A nanobody on the helical face of EspR, one variant at a time

The target is the nucleoid-associated protein EspR, a mycobacterial DNA-binding protein; the binder is a nanobody, a single-domain antibody fragment. Every structure and every outcome described here comes from computation, and none has been measured at the bench.

Target (EspR): MSTTFAARLNRLFDTVYPPGRGPHTSAEVIAALKAEGITMSAPYLSQLRSGNRTNPSGATMAALANFFRIKAAYFTDDEYYEKLDKELQWLCTMRDDGVRRIAQRAHGLPSAAQQKVLDRIDELRRAEGIDA
Starting binder: QVQLVESGGGLVQPRGSLRLSCAASGFTVDSNPISWYRQAPGKEREMVSTIFPLLGLTNYSDSVKGRFTISRDNAKNTVYLHMNSLKPEDTAVYYCNAPSVKGNPWGQGTQVTVSS

Residues are numbered sequentially along each chain, not by an antibody scheme.

The chemical problem is a mixed surface. The target offers helical residues that are mostly greasy: Leu84, Leu88, Trp90, Leu91 and Met94. Set among them are charged residues, Lys83, Lys86 and Glu87, with Tyr80 at one edge and the loop residues Val16, Arg69 and Ile70 nearby. A binder has to cover the greasy part without leaving Glu87 poorly matched. The starting nanobody does this mainly with its second binding loop (CDR2), where Thr50, Phe52, Pro53, Leu54 and Leu55 all touch the target. Pro33 in the first loop (CDR1) and Pro99 in the third (CDR3) rest against Trp90. This design is the first baseline, and each variant is compared with the best design so far.

Variant 1. The mutation is L55W, in CDR2, and it is predicted to be strongly damaging. In the baseline, the binder's Leu55 nestles against target residues Leu84, Glu87 and Leu88, while its backbone hydrogen-bonds to Glu87. The model finds no reliable placement for the variant, so there are no new contacts to read. Tryptophan is much larger than leucine, and crowding is a plausible reason. The baseline stays as it was.

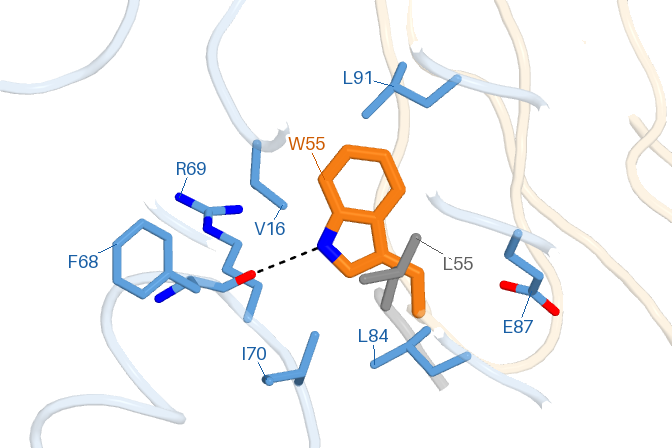
L55W, with the old side chain in gray, the new one in orange and target residues including Leu84, Glu87 and Leu91 in blue. Here and below, any dashes link polar atoms that lie close in one sampled model; the text follows the consensus of the predictions, so the two can differ.

Variant 2. L55F puts a smaller aromatic ring at the same CDR2 position. Again the prediction is strongly damaging, and again the model cannot place the variant dependably. What is at stake is the same set of Leu55 contacts, with Leu84, Glu87 and Leu88. Phenylalanine is still bulkier than leucine, so size may again be the trouble, though without a trusted pose this stays a guess. The baseline is kept.

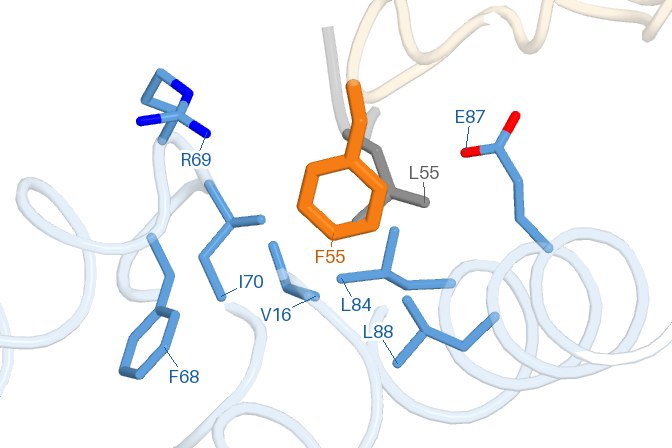
L55F, shown beside target residues Leu84, Glu87 and Leu88.

Variant 3. Here the mutation is P53N, which swaps a CDR2 proline for a polar residue. It is predicted to be damaging, by a plain margin. Pro53 of the binder lies against the target's Glu87; Asn53 gives up that packing and instead makes a hydrogen bond to Glu87 through its backbone. The new bond apparently does not repay the lost packing. Proline remains in the baseline.

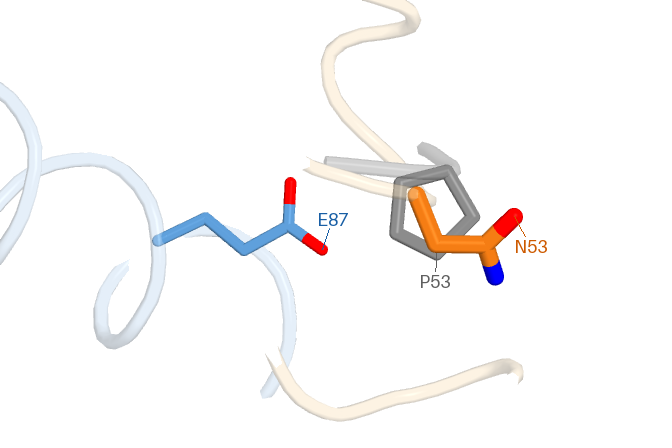
P53N, shown beside target residue Glu87.

Variant 4. Four mutations come together, P33K/P53N/L54D/S100H, spanning all three binding loops. The combination is predicted to be strongly damaging, and its pose is not trustworthy. In the baseline, Pro33 packs against Glu87 and Trp90, Pro53 against Glu87, and Leu54 against Tyr80, Lys83, Leu84 and Glu87, while Ser100 makes only slight contact with Lys86 and Trp90. L54D would set a negative charge near the negative Glu87, which may hurt, but no single mutation can be blamed. None is carried forward.

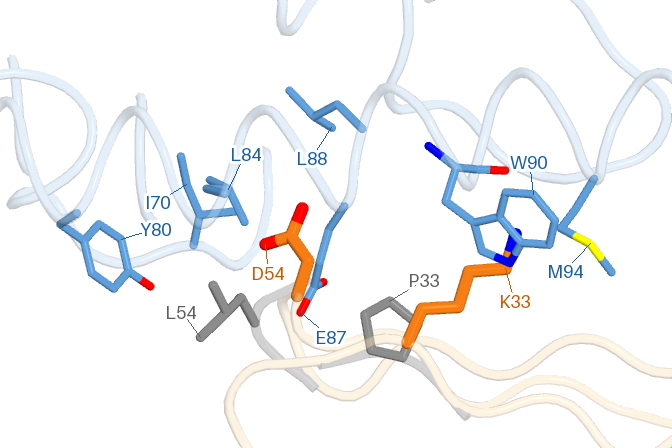
P33K and L54D, with the variant laid onto the earlier design's pose near target residues Leu84, Glu87 and Trp90.

Variant 5. S31T/I34M changes two CDR1 residues, and the pair is predicted to be tolerated, with binding about level with the baseline. Ser31 only grazes the target's Glu87; Thr31 grazes Lys83 as well. Residue 34 has no steady target contact before or after. With so little changed at the interface, a neutral result is unsurprising. The pair is not adopted here, so Ser31 and Ile34 stay.

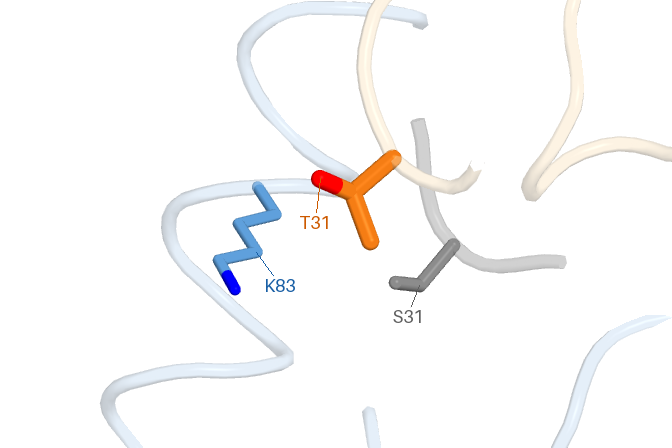
S31T, shown beside target residue Lys83.

Variant 6. T50S trims one CDR2 side chain slightly, and it is predicted to be advantageous. Both the old threonine and the new serine pack against the target's Met94, so the listed contacts do not explain the gain. Serine is the smaller of the two, which may ease the fit, but that is only an inference. Ser50 joins the baseline.

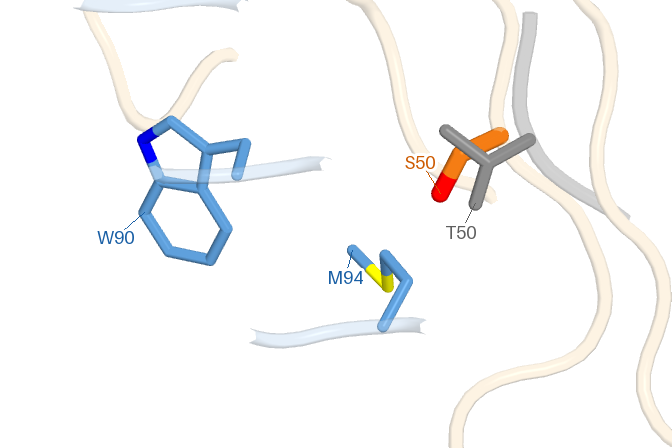
T50S, shown beside target residues Trp90 and Met94.

Variant 7. N59H/S100V pairs a CDR2 mutation with one in CDR3. Together they are predicted to be advantageous. Asn59 merely grazes the target's Met94, whereas His59 packs against it; Ser100 has only slight contact with Lys86 and Trp90, whereas Val100 packs on both. Fuller contact with greasy surface probably helps, although the two contributions cannot be separated here. Both mutations enter the baseline.

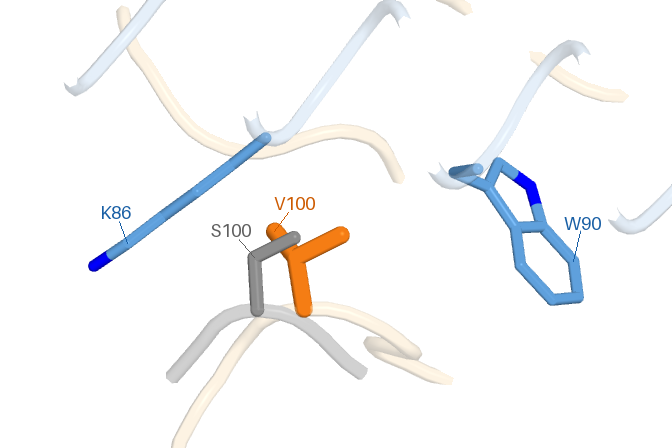
S100V, shown beside target residues Lys86 and Trp90.

Variant 8. H59Q revisits CDR2 position 59, and it is predicted to be tolerated, leaving binding essentially unchanged. His59 packs on the target's Met94, while Gln59 touches Met94 and Leu91 only lightly. The looser contact seems to cost little, which suggests that this position is not very demanding. His59 is retained.

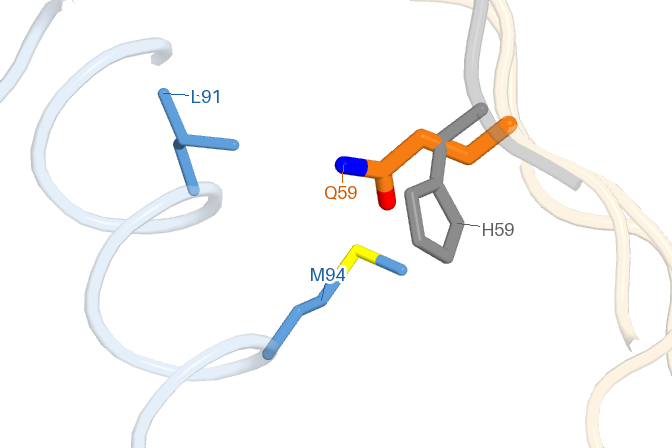
H59Q, shown beside target residues Leu91 and Met94.

Variant 9. The mutations are S31T/I34M/F52L/T58I, two in CDR1 and two in CDR2. As a set, they are predicted to be advantageous. Leu52 keeps the packing that Phe52 had on the target's Trp90, Leu91 and Met94, but loses the contact with Glu87. Thr31 grazes Lys83 and Glu87, and residues 34 and 58 have no steady target contact. Elsewhere, Ser50 gains a hydrogen bond to Trp90 and Leu57 now packs on Leu91. Those gains may account for the improvement, but the mutation responsible is not isolated. All four join the baseline.

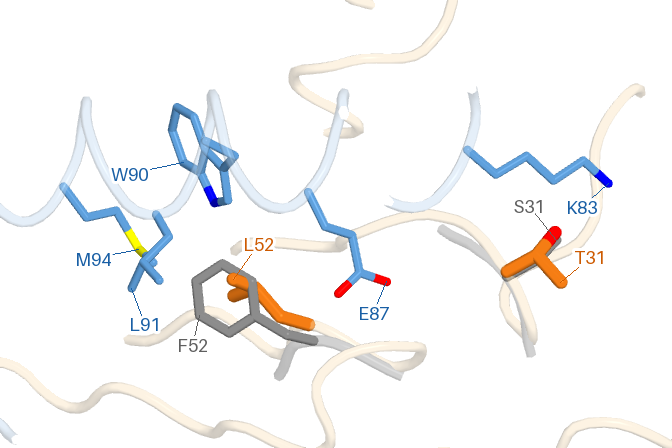
S31T and F52L, shown beside target residues Lys83, Glu87, Trp90, Leu91 and Met94.

Variant 10. L54A shortens a CDR2 leucine to alanine, and the change is predicted to be strongly damaging. Leu54 spreads over the target's Tyr80, Lys83, Leu84 and Glu87. Ala54 still packs on Glu87 and keeps the backbone hydrogen bond to it, but the other three contacts vanish, and Pro33 also loses its packing on Trp90. The small side chain probably leaves too much greasy surface uncovered. Leu54 stays.

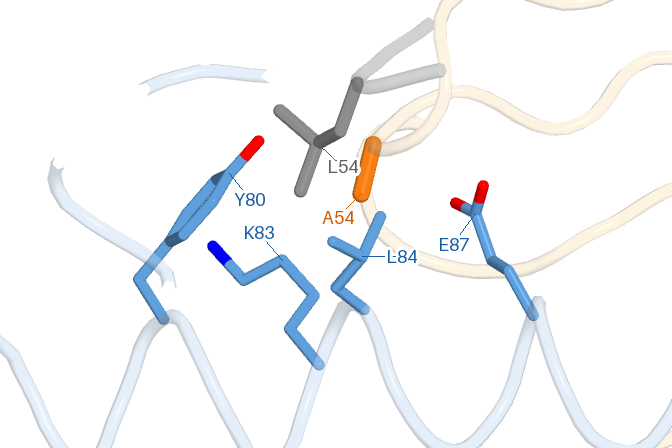
L54A, shown beside target residues Tyr80, Lys83, Leu84 and Glu87.

Variant 11. T31Y/L55H joins a CDR1 mutation to one in CDR2, and the pair is predicted to be strongly damaging. Thr31 has only light contact with Lys83 and Glu87, while Leu55 packs on Leu84, Glu87 and Leu88. No dependable pose emerges for the variant. Histidine is more polar than leucine and may suit the neighboring leucines poorly, but the pair is not separated. Neither mutation is kept.

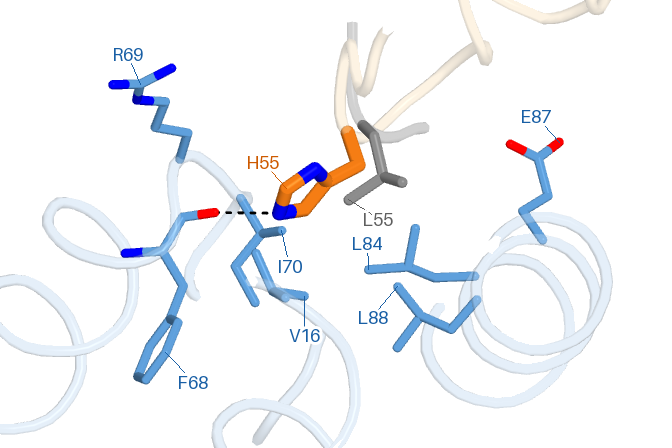
L55H, shown beside target residues Leu84, Glu87 and Leu88.

Variant 12. S50W/V100N alters CDR2 and CDR3 at once. The prediction is damaging, plainly so. Trp50 packs on the target's Trp90 and Met94, but the hydrogen bond from Ser50 to Trp90 is gone. Asn100 has only slight contact with Lys86 and Glu87, where Val100 packs on Lys86 and Trp90. Leu52 gains contact with Glu87, yet Pro33 and the framework residue Met47 lose theirs with Trp90, and Met47 also leaves Met94. The large ring may displace its neighbors, though either mutation could contribute. The baseline is unchanged.

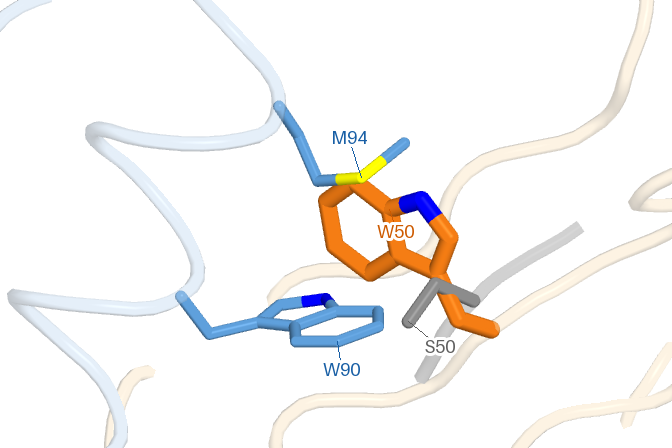
S50W, shown beside target residues Trp90 and Met94.

Variant 13. P53A is the mutation, a small side chain in place of the CDR2 proline, and it is predicted to be strongly damaging. Pro53 packs on the target's Glu87; Ala53 loses that packing and forms a backbone hydrogen bond to the same residue. As with asparagine, the bond does not appear to compensate. Pro53 stays in place.

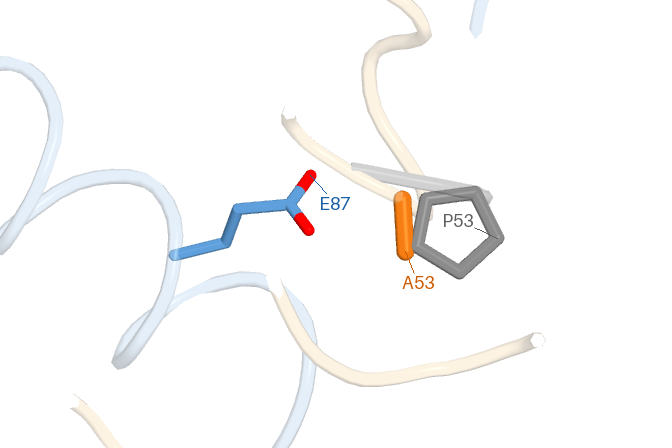
P53A, shown beside target residue Glu87.

Variant 14. With S50F, a phenylalanine alone replaces the CDR2 serine. This is predicted to be damaging, by a plain margin. Phe50 packs on the target's Trp90 and Met94, but the serine's hydrogen bond to Trp90 disappears. Pro33 and Met47 lose their packing on Trp90, and Leu52 loses its hold on Met94. One big side chain seems to gain contact at its neighbors' expense. Ser50 is retained.

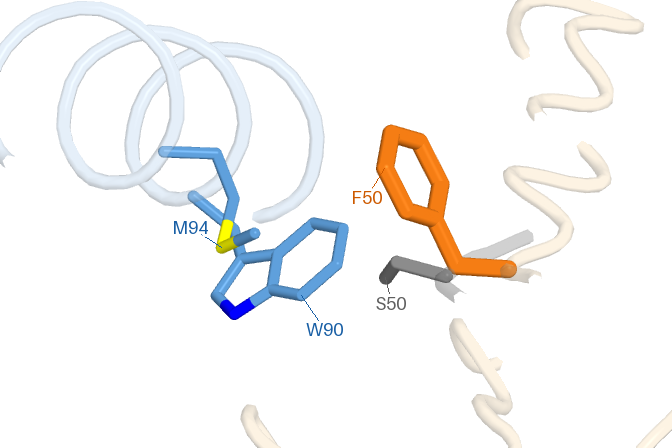
S50F, shown beside target residues Trp90 and Met94.

Variant 15. P53F places a large aromatic residue at the CDR2 proline position, and it is predicted to be strongly damaging. Phe53 has a backbone hydrogen bond to the target's Glu87 but none of proline's packing against it. Extra size and greasiness evidently do not restore that contact. The baseline keeps Pro53.

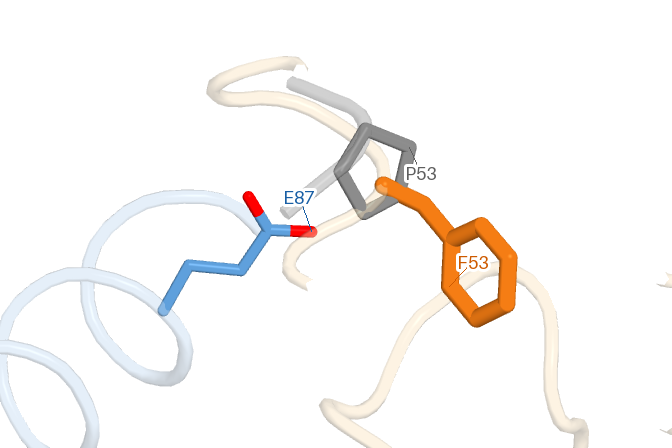
P53F, shown beside target residue Glu87.

Variant 16. T31K/L54F/L57F/P99M changes all three binding loops, and the combination is predicted to be strongly damaging. The baseline residues at stake are Leu54, on Tyr80, Lys83, Leu84 and Glu87; Leu57, on Leu91; Pro99, on Trp90; and Thr31, which has only light contact. The model gives no trustworthy pose. The added bulk of two phenylalanines may be hard to fit, but the fault cannot be assigned. None of the four is adopted.

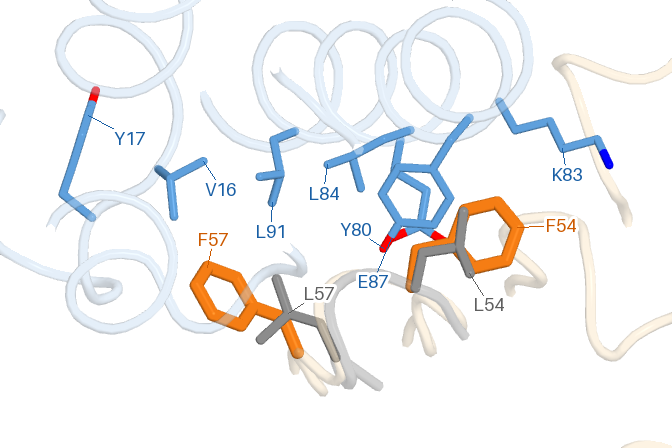
L54F and L57F, shown beside target residues Tyr80, Lys83, Leu84, Glu87 and Leu91.

The best design overall is the baseline set by Variant 9. It carries S31T, I34M, T50S, F52L, T58I, N59H and S100V, and it is predicted to bind far better than the starting nanobody.

Best binder: QVQLVESGGGLVQPRGSLRLSCAASGFTVDTNPMSWYRQAPGKEREMVSSILPLLGLIHYSDSVKGRFTISRDNAKNTVYLHMNSLKPEDTAVYYCNAPVVKGNPWGQGTQVTVSS

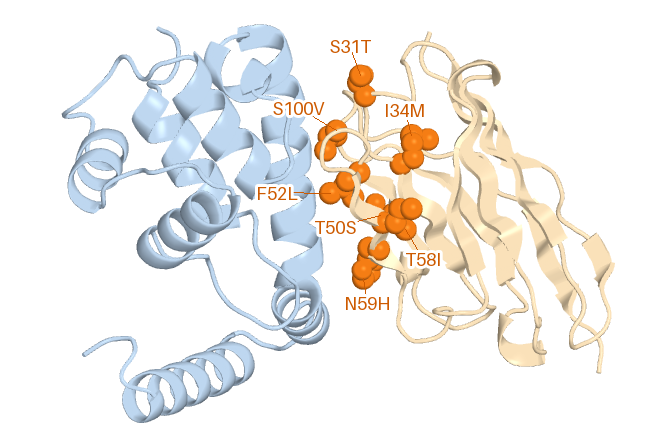
The whole complex, with the target in pale blue, the binder in pale orange and the side chains that differ from the start as orange spheres.

What does this target want from a binder? The predictions favor a CDR2 that is greasy but compact. Leucine at 54 has the clearest support: it covers Tyr80, Lys83, Leu84 and Glu87, and cutting it to alanine alone is strongly damaging. Leucine at 55 is favored over tryptophan and phenylalanine, with histidine doubtful because it was tried only in a pair. Proline at 53 is preferred to asparagine, alanine and phenylalanine, all of which exchange its packing on Glu87 for a backbone hydrogen bond.

At position 50, small is better: serine improves on threonine, and phenylalanine is damaging even by itself. Leucine at 52 sits well against Trp90, Leu91 and Met94, but its benefit over phenylalanine was seen only within a group. Position 59 looks forgiving, since histidine and glutamine fare alike. Valine at 100 offers useful packing on Lys86 and Trp90, again without being tested alone.

Pro33, Met47 and Pro99 help to cover Trp90, and Leu57 reaches Leu91. Replacements at 33, 57 and 99 appeared only in failed combinations, so keeping these residues is cautious advice, not a proven need. The broader lesson is to avoid judging a mutation by its own new contacts: a large ring at position 50 touches more of the target, yet its neighbors lose their grip.